The binder covers a surface where helices and strands line a largely hydrophobic pocket, with loops and charged side chains around it. This surface belongs to a DUF4440 domain-containing protein from Mycolicibacterium, and the binder is a nanobody (VHH).

Target sequence: MADELFDVLIALEHRGWQSLCDGTGGDFCRDVLAEDVLLELGDGVIMDRVALTQTLGATQARMPPWTGYQIAGAHLLSVGAKAAAVEYIGTGYPGGGDPAFVATVCSVYRRTGRDWKLVLCRHTG

Starting nanobody: QVQLQESGGGLVQAGGSLRLSCAASGSISNIYEMGWYRQAPGKQRELVAHSTIGGSTNYADSVKGRFTISRDNAKNTVYLQMNSLKPEDTAVYYCNALKMVSMFGPIDYWGQGTQVTVSS

The predicted pose of the binder on its target:
Amino acid sequence: MADELFDVLIALEHRGWQSLCDGTGGDFCRDVLAEDVLLELGDGVIMDRVALTQTLGATQARMPPWTGYQIAGAHLLSVGAKAAAVEYIGTGYPGGGDPAFVATVCSVYRRTGRDWKLVLCRHTG
Amino acid sequence: QVQLQESGGGLVQAGGSLRLSCAASGSISNIYEMGWYRQAPGKQRELVAHSTIGGSTNYADSVKGRFTISRDNAKNTVYLQMNSLKPEDTAVYYCNALKMVSMFGPIDYWGQGTQVTVSS
């Protein structure tokens, strides 16, 4: 039960990180983010779904695709039948001799029907 | 938040040189790229040059061979050495920093700009 939920949610987190490697961030955001999502990004930046779409559309093309990523130390926090969180250390590799991006990530998901949607994501460094 | 402080603008005769500086302060970890854009009156803002932490650089064609971007990572400062200035280089020059803040991609920050005026 907890292992199945963990596998589902961490697969969504993998999809999010992978999207920086293959340019599928628009698809990820469309498919996985809840309409009422709140993103507490690094540097104290807070975005809703609209702000994210506007900002990342403008800046994503200015970076080459990442060469890879890692998720480490992931664990599940069960909240209820339709809500759970995962927390982990994420690392992204830009390549080209540039330093890796590292953050502690907490992602809260809510189940609607058969789908799990991201409702809160916090990055701390 | 990242704060960008530009300096070094001014008035110069054609053929002259200027050096712009931009110091970043605040939450400066994970700044991937710093650089310079410029905007002349009635024109759109355009890239001049940028440099990554790893040392990759990119220049607008109109400034290649005349402008050199450099970066002092210890001071979180980027410089633009502008040589052989022409009247068409007249613009407000803006510092920009692109920072990695999430798995959702980067955001950027802008300075307030410094005026460069090149007289005939």
């Amino acid at each position: 039960m907890a292992d199945e939920l963990f596998d589902v949610l961490i697969a969504l987190e993998h999809r999010g990180w992978q999207s920086l490697c293959d340019g599928t961030g628009g698809d990820f955001c469309r498919d996985v983010l809840a309409e009422d999502v709140l993103l507490e990004l690094g540097d104290g930046v807070i975005m809703d779904r609209v702000a994210l779409t506007q900002t990342l559309g403008a800046t994503q093309a200015r970076m080459p695709p990442w060469t890879g990523y890692q998720i480490a130390g992931a664990h599940l926090l069960s909240v209820g039948a339709k809500a759970a969180a995962v927390e982990y250390i994420g690392t992204g590799y830009p390549g080209g001799g540039d330093p890796a991006f590292v953050a502690t990530v907490c992602s809260v998901y809510r189940r609607t029907g058969r789908d799990w949607k991201l409702v809160l994501c916090r990055h701390t460094g | 938040q990242v704060q960008l402080q530009e300096s070094g603008g001014g008035l110069v005769q054609a053929g002259g040189s200027l050096r712009l500086s931009c110091a970043a302060s605040g939450s400066i970890s994970n700044i991937y790229e710093m650089g310079w854009y410029r905007q002349a009156p009635g024109k759109q803002r355009e890239l001049v040059a940028h440099s990554t932490i790893g040392g990759s650089t990119n220049y607008a064609d109109s400034v290649k061979g005349r402008f050199t971007i450099s970066r002092d990572n210890a001071k979180n400062t980027v410089y633009l050495q502008m040589n052989s200035l022409k009247p068409e280089d007249t613009a407000v020059y803006y510092c920009n920093a692109l920072k990695m803040v999430s798995m959702f991609g980067p955001i950027d920050y802008w300075g307030q700009g410094t005026q460069v005026t090149v007289s005939s």

Residues are numbered sequentially along each chain, not by an antibody scheme, and substitutions are always in the binder. Every structure and effect on binding here is a computed estimate, presumably reasonable but never measured.

## Design 1: I53→Y

Binder I53, in CDR2, rests against target P99. Does the I53→Y variant bind more tightly than the starting nanobody?

Yes, it is predicted to, and the substitution is kept. Y53 lies against target D98 and P99, and its backbone hydrogen-bonds to D98. The broad ring probably covers this loop better.

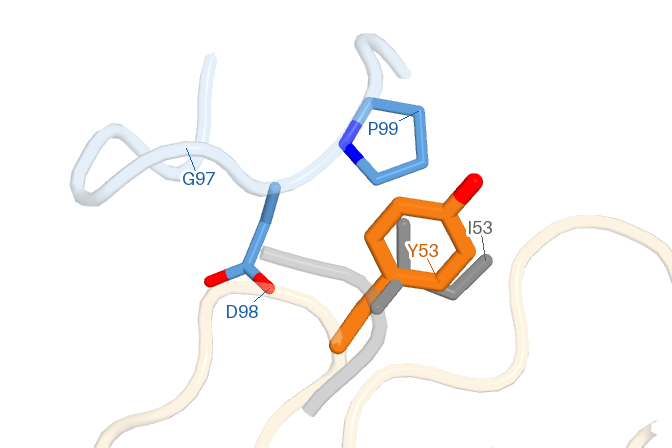
I53→Y near target G97, D98 and P99, with the old side chain gray, the new one orange and target residues blue. The close-ups each come from a single predicted structure, whose polar contacts are dashed; the discussion ignores those that don't recur across predictions.

## Design 2: Y32→I/F104→V

Binder Y32, in CDR1, touches target M63, P64 and D98. In CDR3, F104 sits among target F28, L39, L52, L118, C121 and H123. How would binding shift with Y32→I/F104→V?

It is predicted to weaken greatly relative to the best design so far. I32 retains only target M63, while V104 touches target L52 and makes a backbone hydrogen bond to T59. The smaller side chains probably leave gaps, though either could be responsible.

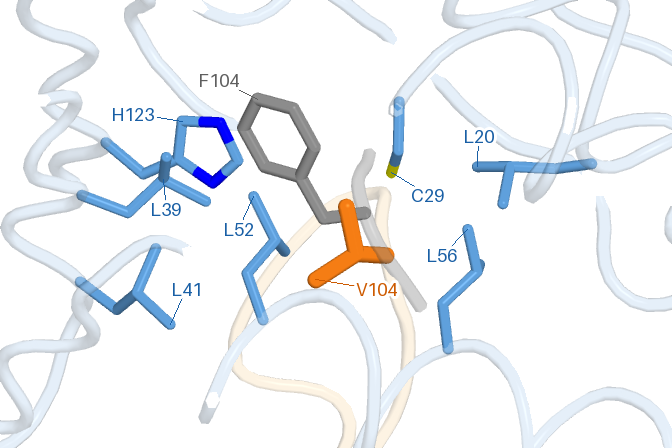
F104→V among target L39, L41, L52 and H123.

## Design 3: S27→E/Y32→R

In CDR1, S27 hydrogen-bonds to target D43, and Y32 meets target M63, P64 and D98. Is S27→E/Y32→R affinity-enhancing, affinity-reducing or neutral?

Affinity-reducing, by prediction. R32 forms a salt bridge with target D98 and hydrogen-bonds to the target backbone at P64 and P94. However, E27 brings negative charge beside target D43, and binder E33 loses its salt bridge to target R62. These costs may outweigh the gains.

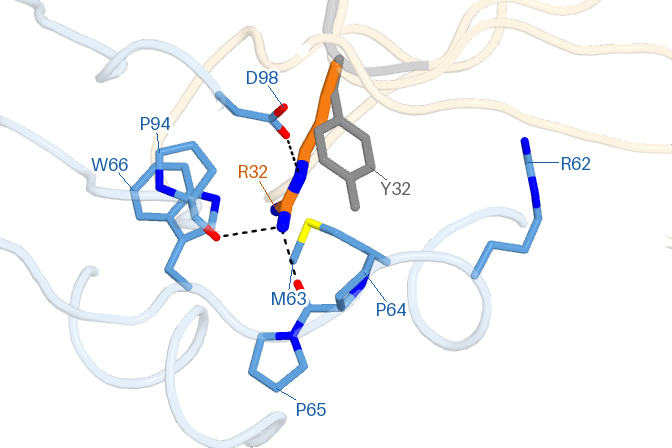
Y32→R near target R62, P64, P94 and D98.

## Design 4: L98→Q

Binder L98, in CDR3, leans on target T59 and R62. Does L98→Q bind more tightly than the best design so far?

No; predicted binding is weaker. Q98 only grazes target R62, and CDR1 loses contacts with target P64, A100 and F101. A polar amide probably replaces leucine's nonpolar surface poorly.

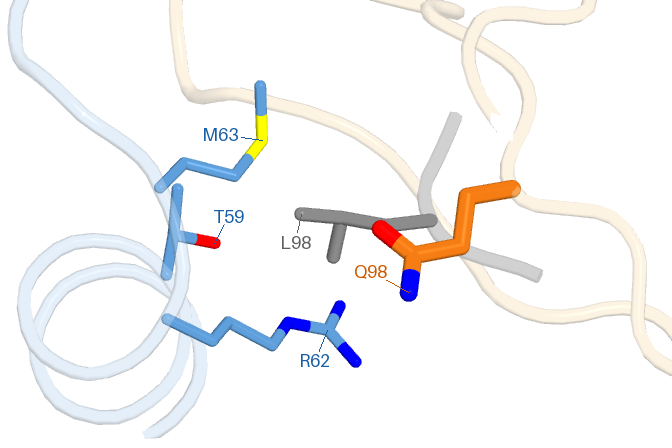
L98→Q beside target T59, R62 and M63.

## Design 5: S27→P/Y32→P

Binder S27 hydrogen-bonds to target D43, while binder Y32 contacts target M63, P64 and D98. What would S27→P/Y32→P do to binding?

Binding is not expected to shift, and the pair is not kept. P27 rests against target D43, P32 hardly reaches target D98, and the CDR2 backbone loses its hydrogen bonds to D98. The contacts do not explain why these losses are tolerated.

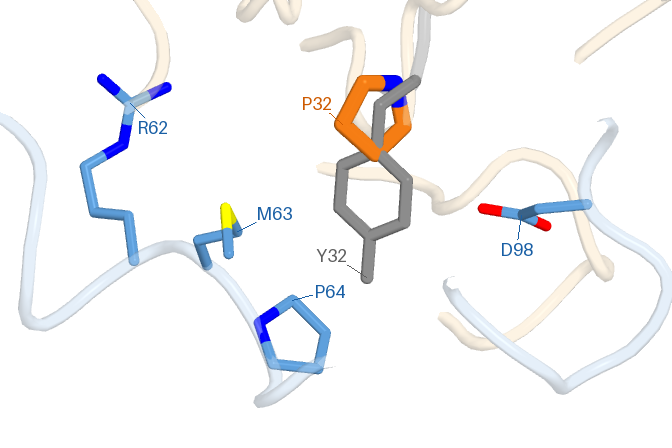
Y32→P near target M63, P64 and D98.

## Design 6: V101→I

Binder V101, in CDR3, touches target L41 and G42, with a backbone-to-backbone hydrogen bond to G42. Does V101→I count as enhancing, reducing or neutral for affinity?

Neutral in the prediction, so valine stays. I101 preserves these contacts and adds target V45, while binder F104 loses target H123. The backbone bond may matter more than an extra carbon.

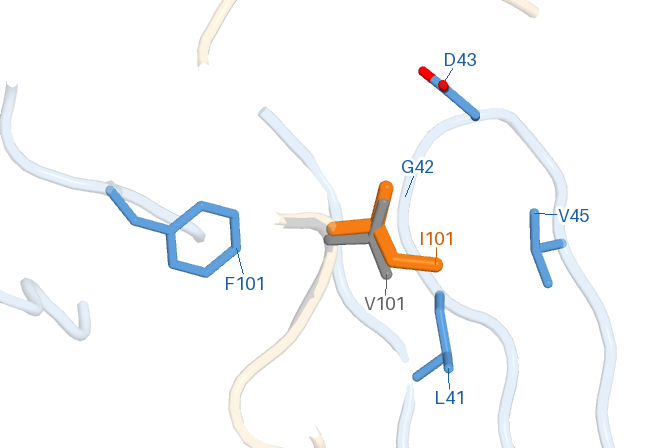
V101→I beside target L41, G42 and V45.

## Design 7: F104→I

Binder F104 nestles among target F28, L39, L52, L118, C121 and H123. Does F104→I give tighter binding than the best design so far?

No; modelled binding is weaker. Of those target residues, I104 reaches only L39 and L52. Isoleucine is hydrophobic too, so the ring's size and shape probably matter.

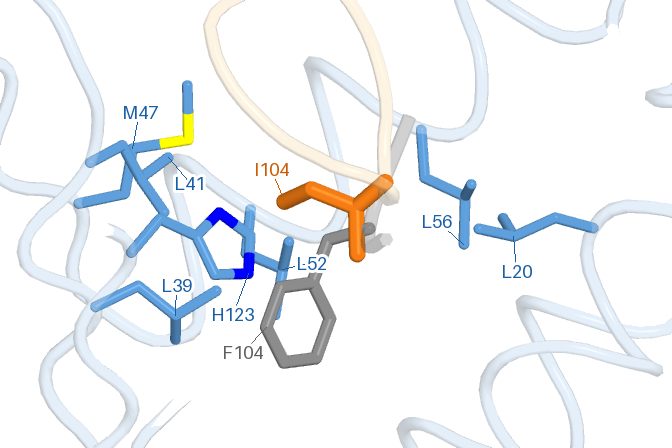
F104→I among target L39, L52, L56 and H123.

## Design 8: L98→E

Binder L98 lies against target T59 and the positively charged R62. How would binding respond to L98→E?

It is predicted to weaken sharply. E98 forms a salt bridge with target R62, but contact with T59 disappears, as do CDR1 contacts with target P64, A100 and F101. The bridge probably cannot repay the lost packing and the cost of partly burying a charge.

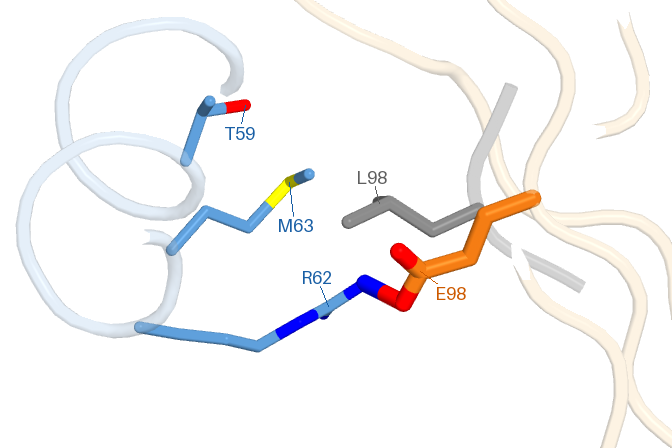
L98→E beside target T59, R62 and M63.

## Design 9: Y32→H

Binder Y32 sits against target M63, P64 and D98. Would you classify Y32→H as affinity-enhancing, affinity-reducing or neutral?

Affinity-enhancing, as computed, and it joins I53→Y. H32 keeps the same neighbors and adds a hydrogen bond to target D98, although the CDR2 backbone gives up its bonds to that residue. The compact ring may place a polar group well without sacrificing packing.

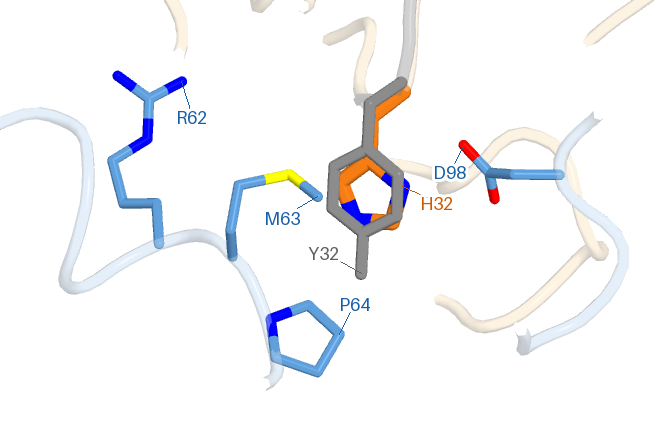
Y32→H near target M63, P64 and D98.

## Design 10: L98→Y

Binder L98 now touches target T59, R62 and M63. Does the L98→Y variant hold the target more tightly than the best design so far?

No, predicted binding is essentially unchanged, and leucine stays. Y98 contacts target R62 and M63, while other CDR3 residues lose target L41, L118 and C121. The ring seems an adequate substitute for leucine's nonpolar surface.

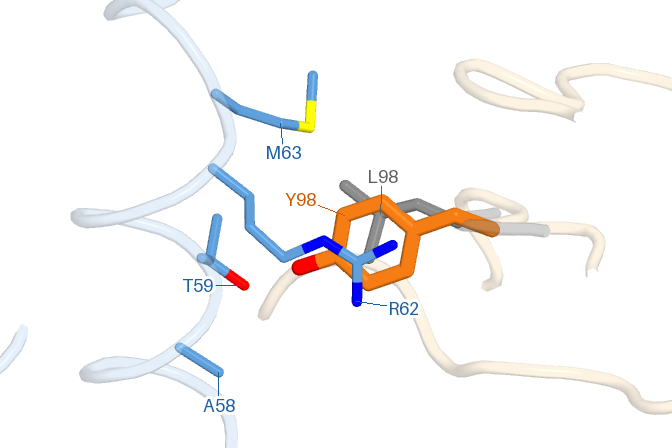
L98→Y beside target A58, T59, R62 and M63.

## Design 11: M100→V/M103→R

In CDR3, M100 touches target M63, W66 and P94, while M103 meets target W17 and hydrogen-bonds through its backbone to target H123. How would binding shift with M100→V/M103→R?

It is expected to strengthen, and both substitutions are carried forward. V100 fits against target M63, W66 and F101. R103 keeps methionine's contacts, lies along target H123, and adds a salt bridge to target E13 and a hydrogen bond to target S107. The gain could come from either substitution or both.

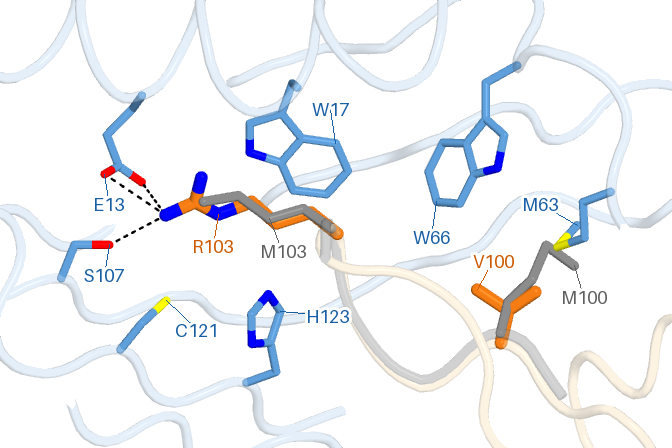
M100→V/M103→R with target E13, W17, M63, W66, S107 and H123.

## Design 12: L98→F

In the best design so far, binder L98 rests on target R62. Is L98→F enhancing, reducing or neutral for affinity?

Neutral, as modelled, and it is not kept. F98 touches target A58 and R62, while binder F104 loses target L39 and C121. Again, a ring appears to be tolerated without net benefit.

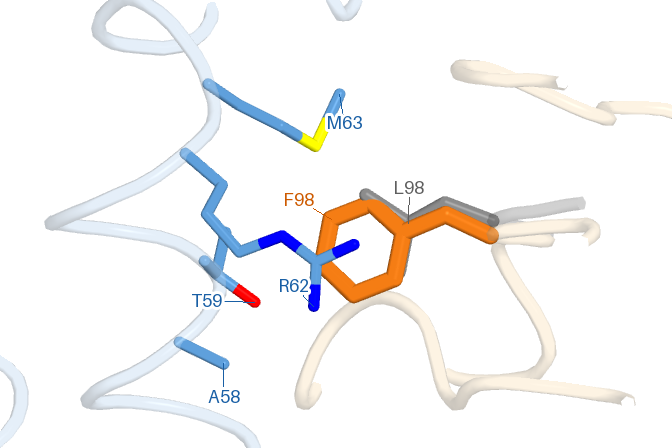
L98→F beside target A58, T59, R62 and M63.

## Design 13: L98→E/R103→M

Binder L98 contacts target R62, and binder R103 engages target E13, W17, S107 and H123. Does L98→E/R103→M bind more tightly than the best design so far?

No; computed binding is far weaker. E98 merely brushes target R62 and M63. M103 touches target G16, W17 and H123 but lacks arginine's polar bonds. Design 8 makes glutamate a suspect, though this pair alone cannot assign blame.

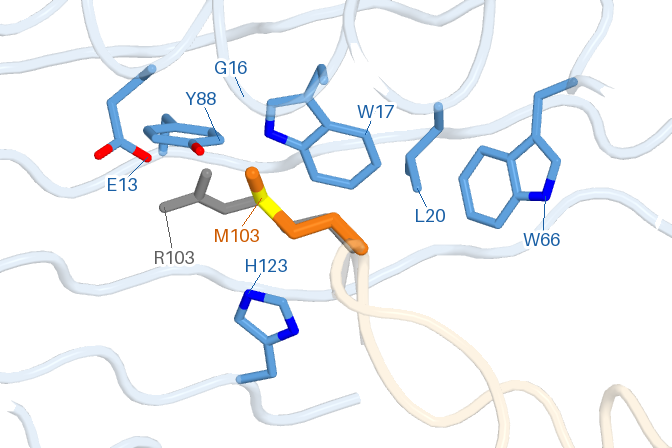
R103→M near target E13, G16, W17 and H123.

## Design 14: F104→V

Binder F104 now lies among target L39, L52, L56 and C121. What would F104→V alone do to binding?

It would likely weaken it, according to the prediction. V104 reaches only target L52. As with isoleucine, a small branched side chain probably underfills the pocket.

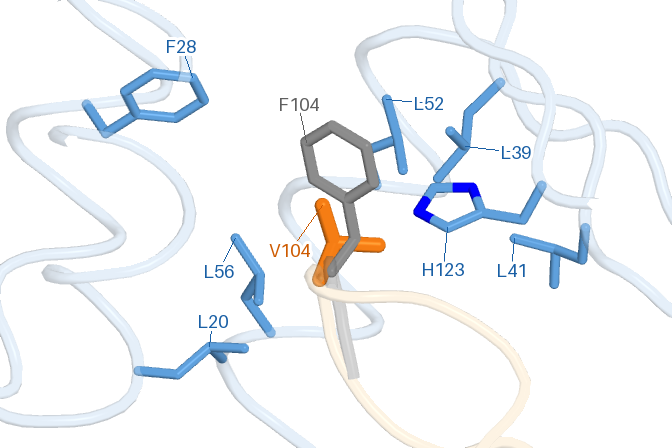
F104→V among target F28, L39, L52 and L56.

## Design 15: F104→Y

The ring of binder F104 contacts target L39, L52, L56 and C121. Is F104→Y affinity-enhancing, affinity-reducing or neutral?

Neutral by prediction, so phenylalanine stays. Y104 touches target L39, L52, C121 and H123, while binder R103 trades its hydrogen bond to target S107 for one to the backbone of target E13. Retaining the ring probably keeps the pocket filled.

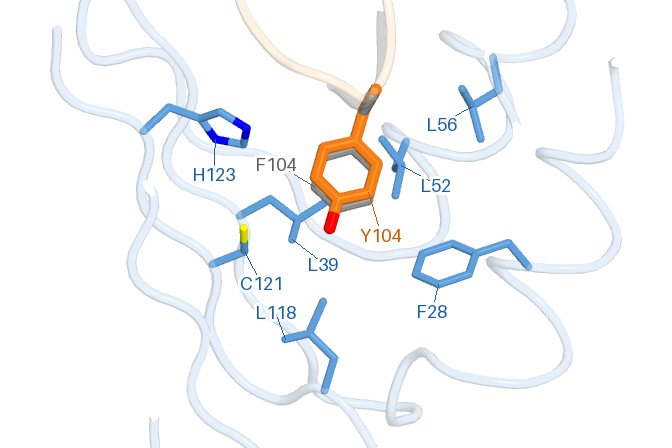
F104→Y among target L39, L52, C121 and H123.

## Design 16: R103→I

Binder R103 forms a salt bridge with target E13, hydrogen-bonds to target S107 and H123, and leans on target W17. Does R103→I bind more tightly than the best design so far?

No, modelled binding is essentially unchanged, and arginine stays. I103 loses the polar bonds but settles against target G16, W17 and L20. Hydrophobic contact with this helix may compensate.

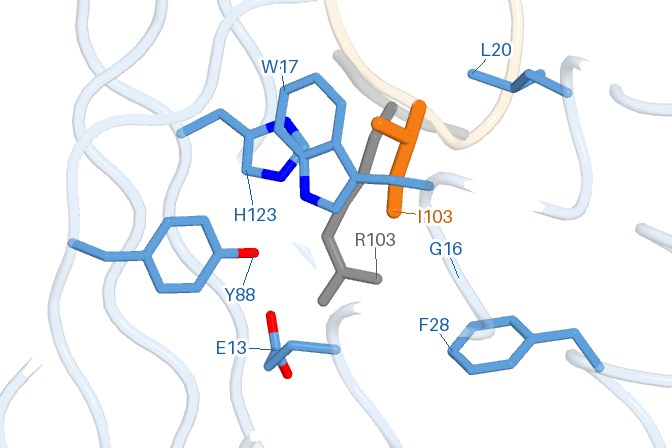
R103→I near target E13, G16, W17 and L20.

## Design 17: R103→M

Binder R103 reaches target E13, W17, S107 and H123. How would binding shift with R103→M alone?

It is not predicted to shift, so arginine remains. M103 touches target G16, W17 and H123 and keeps the backbone hydrogen bond to H123. This neutral reversal suggests that M100→V supplies much of the gain in design 11, and L98→E most of the loss in design 13.

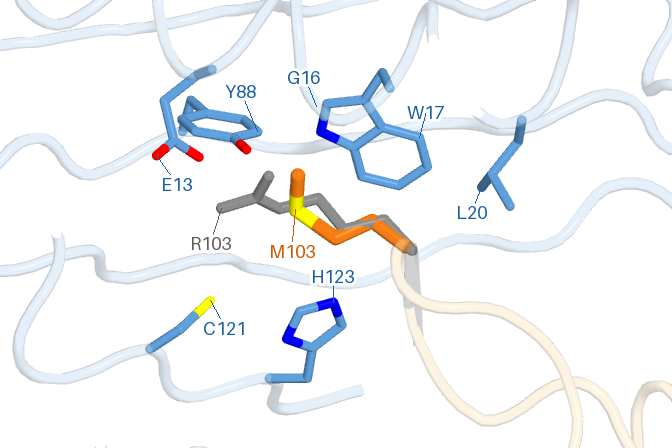
R103→M beside target E13, G16, W17 and H123.

## Design 18: Y53→M/S102→H

Binder Y53 covers target D98 and P99, while S102, in CDR3, touches target H123. Would you class Y53→M/S102→H as enhancing, reducing or neutral for affinity?

Strongly reducing, as computed. M53 keeps target D98 but loses P99, and H102 meets target L39, L41 and H123. Lost loop coverage, a bulkier polar group beside the leucines, or both may be responsible.

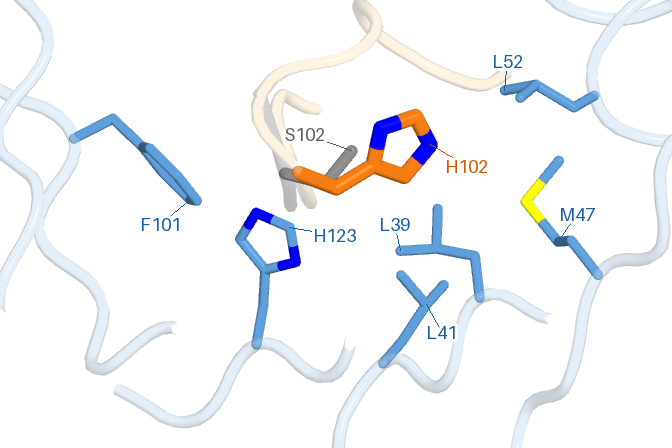
S102→H among target L39, L41 and H123.

## What the target wants

The best design overall is design 11, which carries Y32→H/I53→Y/M100→V/M103→R and is predicted to bind far better than the starting nanobody.

Final nanobody: QVQLQESGGGLVQAGGSLRLSCAASGSISNIHEMGWYRQAPGKQRELVAHSTYGGSTNYADSVKGRFTISRDNAKNTVYLQMNSLKPEDTAVYYCNALKVVSRFGPIDYWGQGTQVTVSS

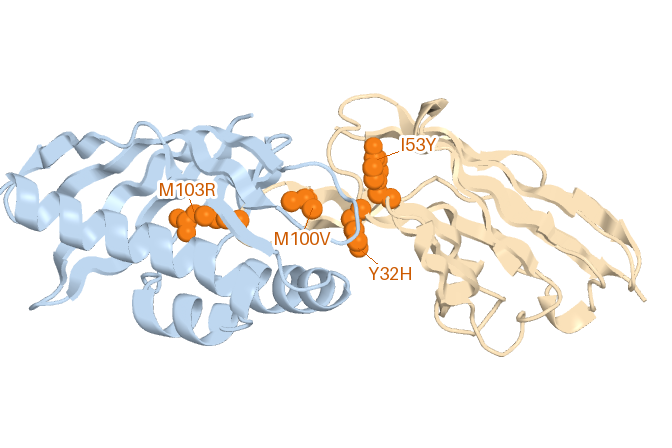
The final complex, with the target pale blue, the binder pale orange and side chains that differ from the start as orange spheres.

The predictions favor a CDR3 that fills the hydrophobic pocket. Binder position 104 does best with an aromatic ring, F or Y, against target L39, L52 and C121. Position 98 needs nonpolar surface, from L, F or Y, beside target R62, whose charge is already met by binder E33 and D108. Valine appears to suit position 100, against target M63, W66 and F101. Position 103 accepts R, M or I, all of which touch target W17.

Outside the pocket, the predictions favor histidine at binder position 32, hydrogen-bonded to target D98, and tyrosine at 53, covering target D98 and P99. They argue against small branched side chains at 104 and against Q or E at 98, even where a salt bridge forms. S27→E/Y32→R and Y53→M/S102→H are also disfavored as pairs, with the share of each substitution unresolved.